How does a small protein hold on to a surface that is largely greasy, yet edged with charges and with backbone groups that need hydrogen-bond partners? That is the problem at this site on the chemotaxis protein CheW from Ruminococcus, where strands, loops and a little helix meet. None of the binders here has been made or tested, so all structures and binding effects are predictions.

The target sequence, which may be one domain of the protein: MDINKEILCIPGRTKNYAVEFTYIKEICSDMRVSKVPCLPEHFAGVFHYQGAIIPVIRLEEEAETKKDETRSVILVLEYQKYQLGILLFRDPYMVQAEDMTWIDMPGHEETGTDTWTGKAFCKYKDHLFSLGDIKKLMDHLMIFHNA

The starting binder, an 80-residue minibinder: GRERDFSDPKQVVNIVVLMRGIMSVPPSKLDSGVLHQIVDVFRDSDGPVVVRAIREVLEENPNLSPEKREFFERLIERLQ

Here is the predicted structure of the unmutated complex.
Amino acid sequence: MDINKEILCIPGRTKNYAVEFTYIKEICSDMRVSKVPCLPEHFAGVFHYQGAIIPVIRLEEEAETKKDETRSVILVLEYQKYQLGILLFRDPYMVQAEDMTWIDMPGHEETGTDTWTGKAFCKYKDHLFSLGDIKKLMDHLMIFHNA
Amino acid sequence: GRERDFSDPKQVVNIVVLMRGIMSVPPSKLDSGVLHQIVDVFRDSDGPVVVRAIREVLEENPNLSPEKREFFERLIERLQ
């Protein structure tokens, strides 16, 4: 409701991402991600967080060589019963929503990756960020398996 | 011990997501080596919640191929 809230800006290798603070539980530094075989490529693995096992995804594909995630920074998101870790490639930073320029995405969701769904663009210091639709992101992960 | 602590619904959902991911791959990739690797991801204390999540995914998929069903049943055996 109040759009004067804080936005976490997440620089990526090819795109920039943003997340509303209301979905952020914690940013965990220097975490070890345990690889799980046979997961779809967007899963980096799992990590143990406060007695829970949390799936970790990456927003962008690794290059040709799989990097060691032992020095990973993980953004922990929480919404209702959902918990999700996002592997960060670069240091994130907080920006006040009022300091950004906002561009709505009416009707159509803009094309994202299979993993990321944006609901708006926000601009800060000449950089464009795709604001994530965290509810749809988490719902997409639950439906993706089509067993 | 036998605490009244139910598995947190978030914990079960987290692991269901992982198990659905594993279930989506071709059965030819689900060999005994992969089985051992998956077991090694979990701590002994994770066993009950992982087994519960596997049973939920199996129940959601009554027409699962025999090879995949056997893989997940063996996974339950290893985690109990």

The binder meets CheW mainly through its first two helices and adjoining loops. Every substitution is in the binder, and each round builds on the best design so far.

We begin with V13I and I38E. In the binder's first helix, V13 touches target K81, Y82 and M142, while I38, in the second, rests on target P37. Would you expect the pair to raise or lower binding? Lower it, most likely, so we set it aside. I13 loses target M142, and E38 finds no lasting partner. A charged glutamate probably makes a poor cover for a proline ring, though either substitution could be responsible.

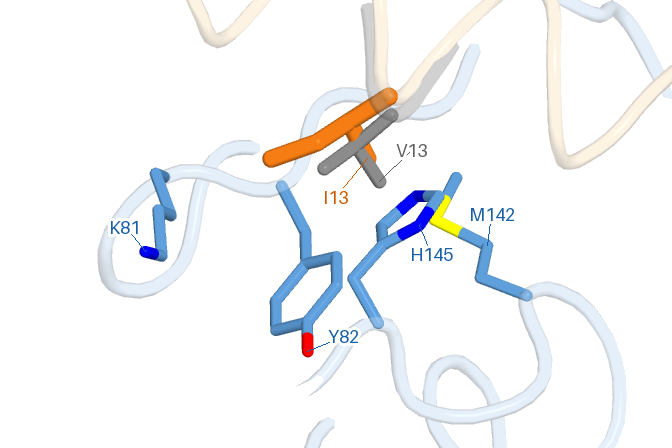
V13I near target K81, Y82 and M142, with the old side chain gray, the new one orange and target residues blue. Each close-up shows one of several predicted models, with close polar atoms joined by dashes; a bond that most other predictions lack is treated as absent in the text.

Next come R20S and Q37S. Binder R20, in the first helix, hydrogen-bonds to the backbone of target M142, and Q37, in the second, touches target P37. Does the modelled complex tighten or loosen? Neither, so we keep the starting design. S20 meets target F144 and S37 still reaches P37, while binder R43 and D46 let go of target H48. Neither long side chain seems essential.

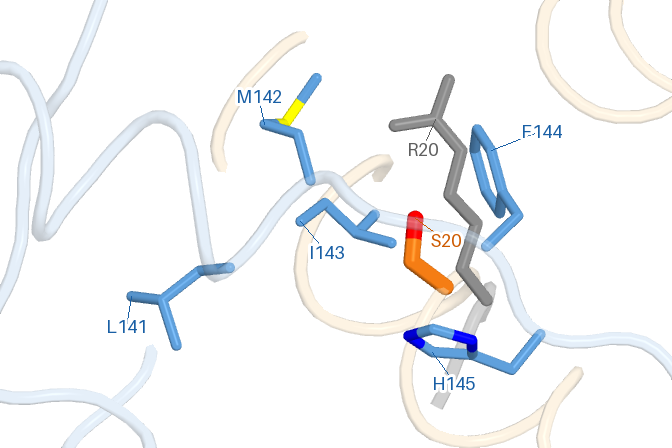
R20S beside target M142, I143 and F144.

Now take L18I and G21H, both in the first helix. Binder L18 lies against target L39 and V46, and G21 only grazes target C38, L39 and P40. Is predicted binding preserved? Preserved and improved, making this the best design so far. I18 keeps target V46, and H21 reaches L39, P40 and F43. Binder I22 picks up target C38, although binder R20 loses its backbone hydrogen bond. The histidine plausibly covers nonpolar surface that glycine leaves bare, but the isoleucine may share the credit.

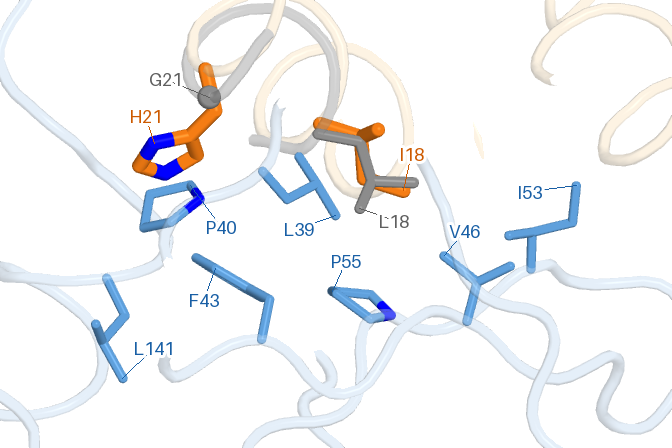
G21H and L18I among target L39, P40, F43 and V46.

This round pairs V41F with E60L. Binder V41, in the second helix, sits against target V36, while E60, in the third, just brushes target N146. Do they compromise predicted binding? Yes, severely, and both are dropped. F41 spreads across target S34, V36 and V46, and L60 remains marginal. The ring may be too bulky for a place that fits valine, so touching more of the target need not mean fitting it better.

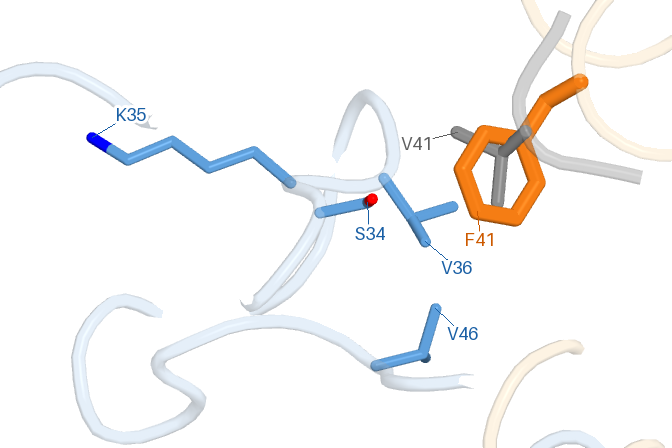
V41F with target S34, K35, V36 and V46.

Consider R4N and F42M. Binder R4 is in the opening loop with no regular target partner, and F42, in the second helix, leans on target I53. Should binding rise or fall? It likely stays about the same, so neither is kept. N4 remains unengaged, and M42 only skims target I53. A flexible, nonpolar methionine seems an adequate stand-in for the ring.

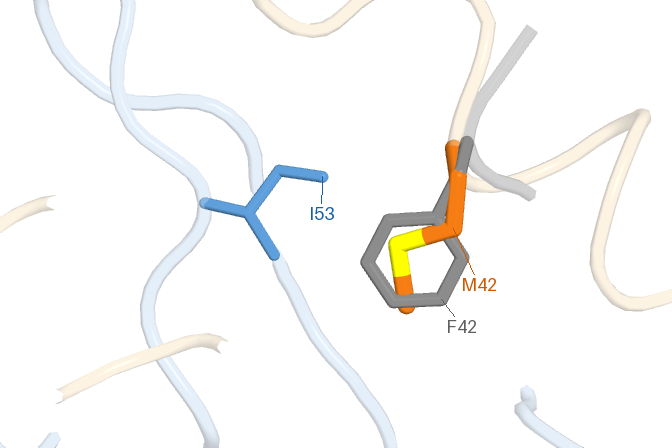
F42M next to target I53.

Q37H and I38T change neighboring binder residues that both rest on target P37. In the model, do they tighten or loosen the complex? They loosen it, and we leave them behind. H37 keeps the proline and hydrogen-bonds to the backbone of target K35, but T38 hardly reaches the proline, and binder I22 loses target C38. As with I38E, lost nonpolar cover is a plausible cause, though the histidine may also fit poorly.

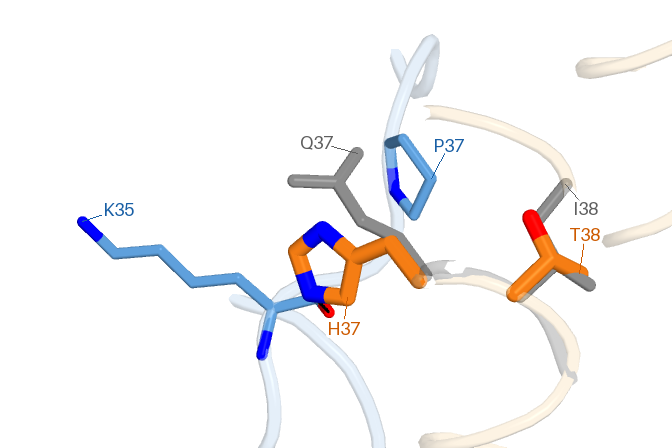
Q37H and I38T beside target K35 and P37.

What about R2P in the opening loop and P9E near the start of the first helix? Neither original residue has a lasting contact with CheW. Does predicted binding hold up? It holds and improves, so both join I18 and H21 in the best design so far. The new residues do not engage the target either, so contacts cannot explain the gain. Perhaps the substitutions help settle the binder's own N-terminal shape.

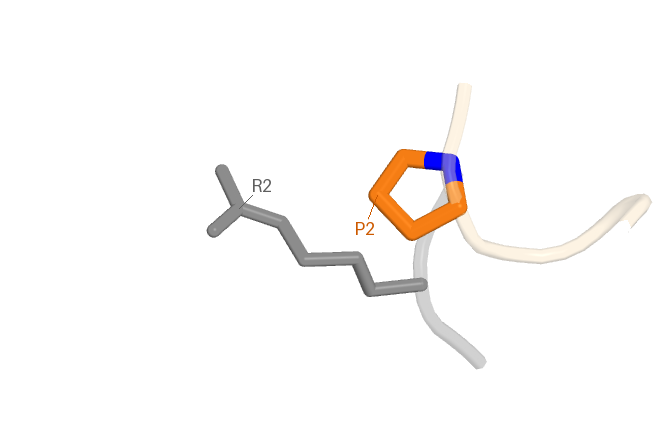
R2P, with the old binder laid onto the new pose and no target residue close enough to draw.

We turn to K29Q and E70D. Binder K29, in the loop between the first two helices, lightly brushes target C38, and E70, in the fourth helix, has no target partner. Is predicted binding compromised? No, it roughly matches the best design so far, which stays. Q29 brushes the same cysteine and D70 remains uninvolved, suggesting that polar swaps matter little here.

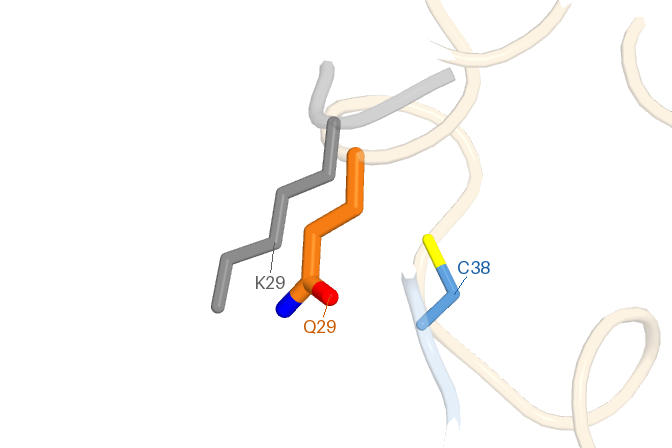
K29Q near target C38.

The next pair is K10Q and E56Y. Binder K10, in the first helix, forms a salt bridge with target E78, while E56, in the third, does not engage CheW. Would you expect stronger or weaker binding? Neither is predicted, so we move on without them. Q10 gives up the bridge and lies against target K81, and Y56 finds no partner. The bridge may be worth little because water competes for both charges.

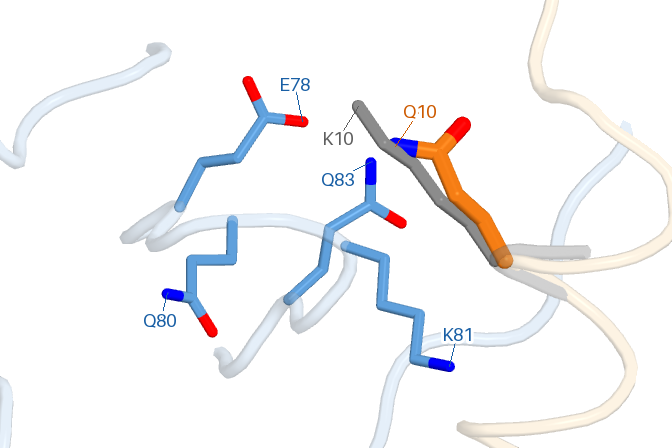
K10Q with target E78, Q80, K81 and Q83.

F6I and D8K alter the opening loop and the start of the first helix, where neither old residue holds a target contact. Does the computed complex become tighter or looser? It is essentially unchanged, and the pair is not kept. I6 now touches target Y49 and A52, while K8 stays free. A contact made from a possibly mobile loop may bring little net benefit.

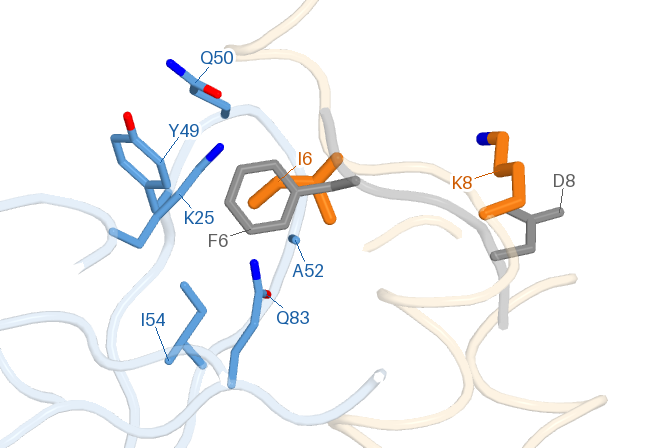
F6I and D8K with target residues including Y49, Q50 and A52.

Now try N14S and H21Q. Binder N14 touches target P55 and hydrogen-bonds to target Q83 and the backbone of I53, while binder H21 covers target P40 and F43. Is binding preserved in the prediction? Yes, essentially, though without a gain to carry forward. S14 loses those hydrogen bonds, but Q21 reaches target L39, P40, F43 and F144, and binder R20 regains its bond to the M142 backbone. Gains may offset losses, and position 21 apparently does not require a ring.

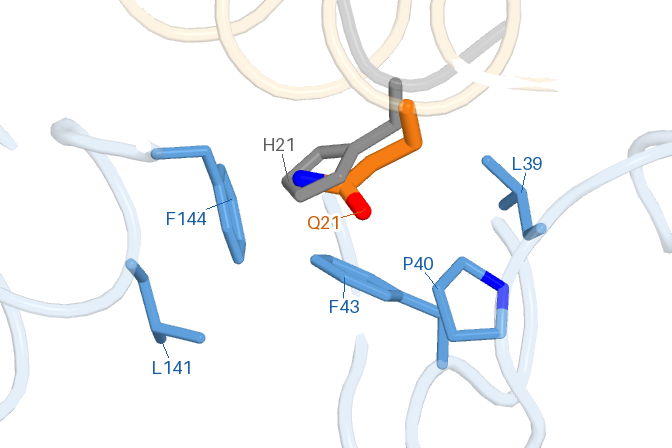
H21Q among target L39, P40, F43 and F144.

R20E and E60K each reverse a charge. Binder R20 currently lies against target F144, and E60 has no steady partner. Do the reversals harm predicted binding? No, it is about level, and we keep the existing residues. E20 shifts to target H145, and K60 stays unengaged. Since serine is also accepted at position 20, a positive charge seems unnecessary there.

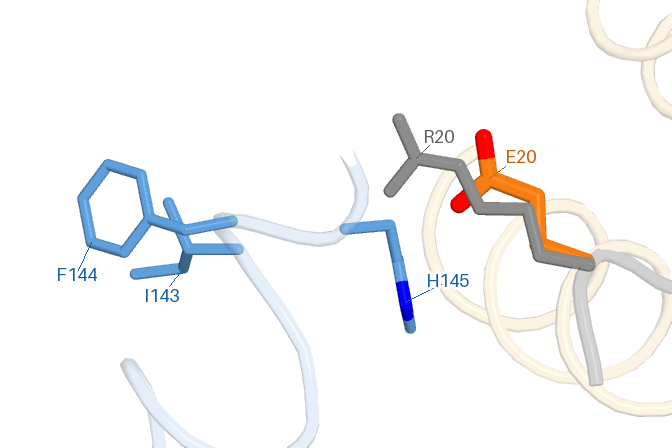
R20E beside target I143, F144 and H145.

Take F6M together with I22D. Binder F6 has no regular contact, whereas I22, late in the first helix, rests against target C38. Is binding expected to go up or down? Down, most likely, and by a lot, so both are discarded. M6 merely grazes target K81, and D22 hardly reaches C38 and P40. Position 6 has already tolerated a change, so suspicion falls on the aspartate, whose charge would be costly to shield from water beside this nonpolar loop.

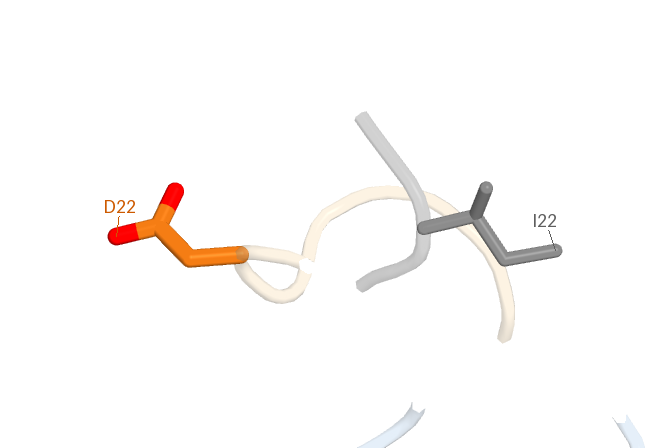
I22D, with the old binder laid onto the new pose and no target residue near enough to draw.

Here are D5E and Q37Y. Binder D5, in the opening loop, has no target partner, and Q37 touches target P37. Does the model show a tighter or a looser complex? A looser one, so neither is adopted. E5 stays unengaged, while Y37 keeps the proline and adds a hydrogen bond to target D68. These contacts do not explain the loss, but both designs with a ring at position 37 fare worse, hinting that bulk is unwelcome.

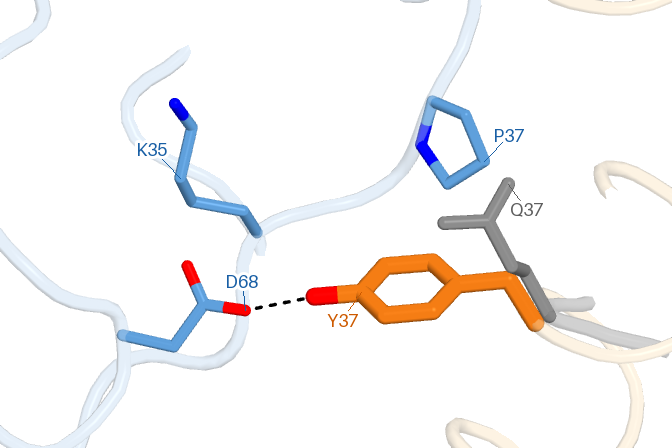
Q37Y with target K35, P37 and D68.

K10Y and S45V come next. Binder K10 has its salt bridge to target E78, and S45, in the loop after the second helix, skims target H48 and I53. Does predicted binding survive? Yes, about unchanged, so the best design so far stands. Y10 lies along target E78, K81 and Q83 and hydrogen-bonds to the Q80 backbone, while V45 settles against target I53. These contacts may simply make up for the lost bridge.

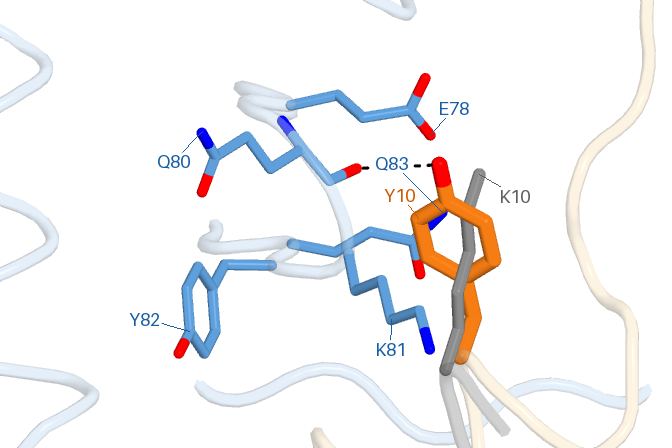
K10Y among target E78, Q80, K81 and Q83.

Consider K10R with D44M. The binder's lysine again starts out paired with target E78, while D44, just past the second helix, has no lasting contact. Is the predicted interaction compromised? No, it is about equal, and we do not take them up. R10 keeps the bridge, touches target K81 and Q83 and bonds to the Q80 backbone, and M44 meets target H48. With glutamine, tyrosine and arginine all tolerated, position 10 looks permissive.

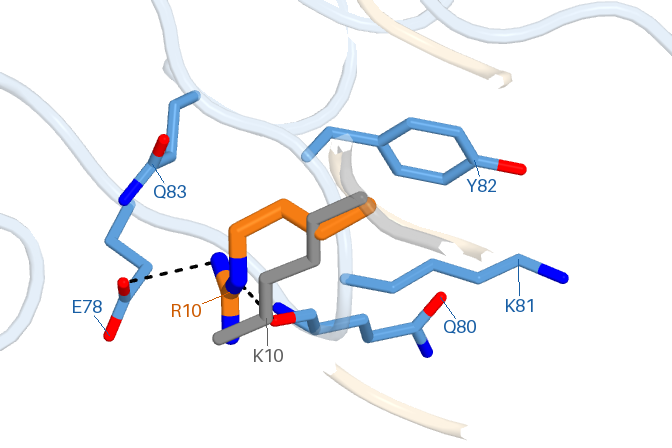
K10R with target E78, Q80, K81 and Q83.

Now take R20K and F42H. Binder R20 touches target F144, and binder F42 touches target I53. Would the pair be expected to raise or lower binding? Lower it, most likely, so it is dropped. K20 and H42 keep the same partners, leaving no lost contact to blame. Because position 20 accepts quite different residues, the likelier cause is the polar histidine, which suits isoleucine less well than phenylalanine or methionine does.

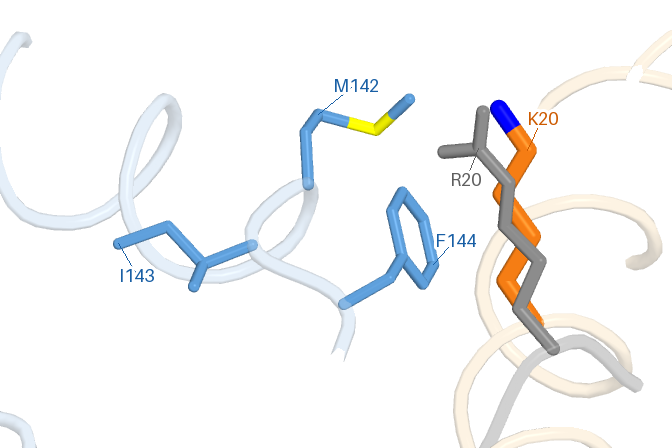
R20K beside target M142, I143 and F144.

The best design overall carries R2P, P9E, L18I and G21H. It is predicted to bind far better than the start, and its interface is modelled with confidence.

Its sequence: GPERDFSDEKQVVNIVVIMRHIMSVPPSKLDSGVLHQIVDVFRDSDGPVVVRAIREVLEENPNLSPEKREFFERLIERLQ

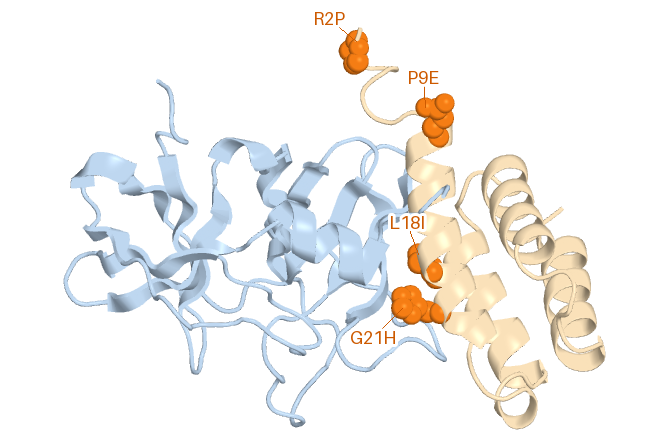
The whole final complex, with the target pale blue, the binder pale orange and the side chains that differ from the start as orange spheres.

So what does CheW want from a binder? Since substitutions come in pairs, each preference is an inference, but the predictions favor close nonpolar cover of the target loop from V36 to P40. Isoleucines at binder positions 22 and 38 serve target C38 and P37, helped by binder V25 and V34, and a compact valine at 41 serves target V36. Binder position 21 favors a side chain that reaches target P40 and F43, such as histidine or glutamine.

The predictions also favor isoleucine at binder 18 against target V46 and P55, and phenylalanine or methionine at 42 near target I53. Binder V13 and V17 cover target Y82 and M142. Binder N14 supplies hydrogen bonds, though they appear replaceable, and positions 10 and 20 allow varied polar or charged residues. Binder P2 and E9 are favored together despite making no steady contact. The predictions argue against acidic residues at binder 22 and 38, small polar ones at 38, histidine at 42, and bulky rings at 37 and 41, even when those rings add contacts.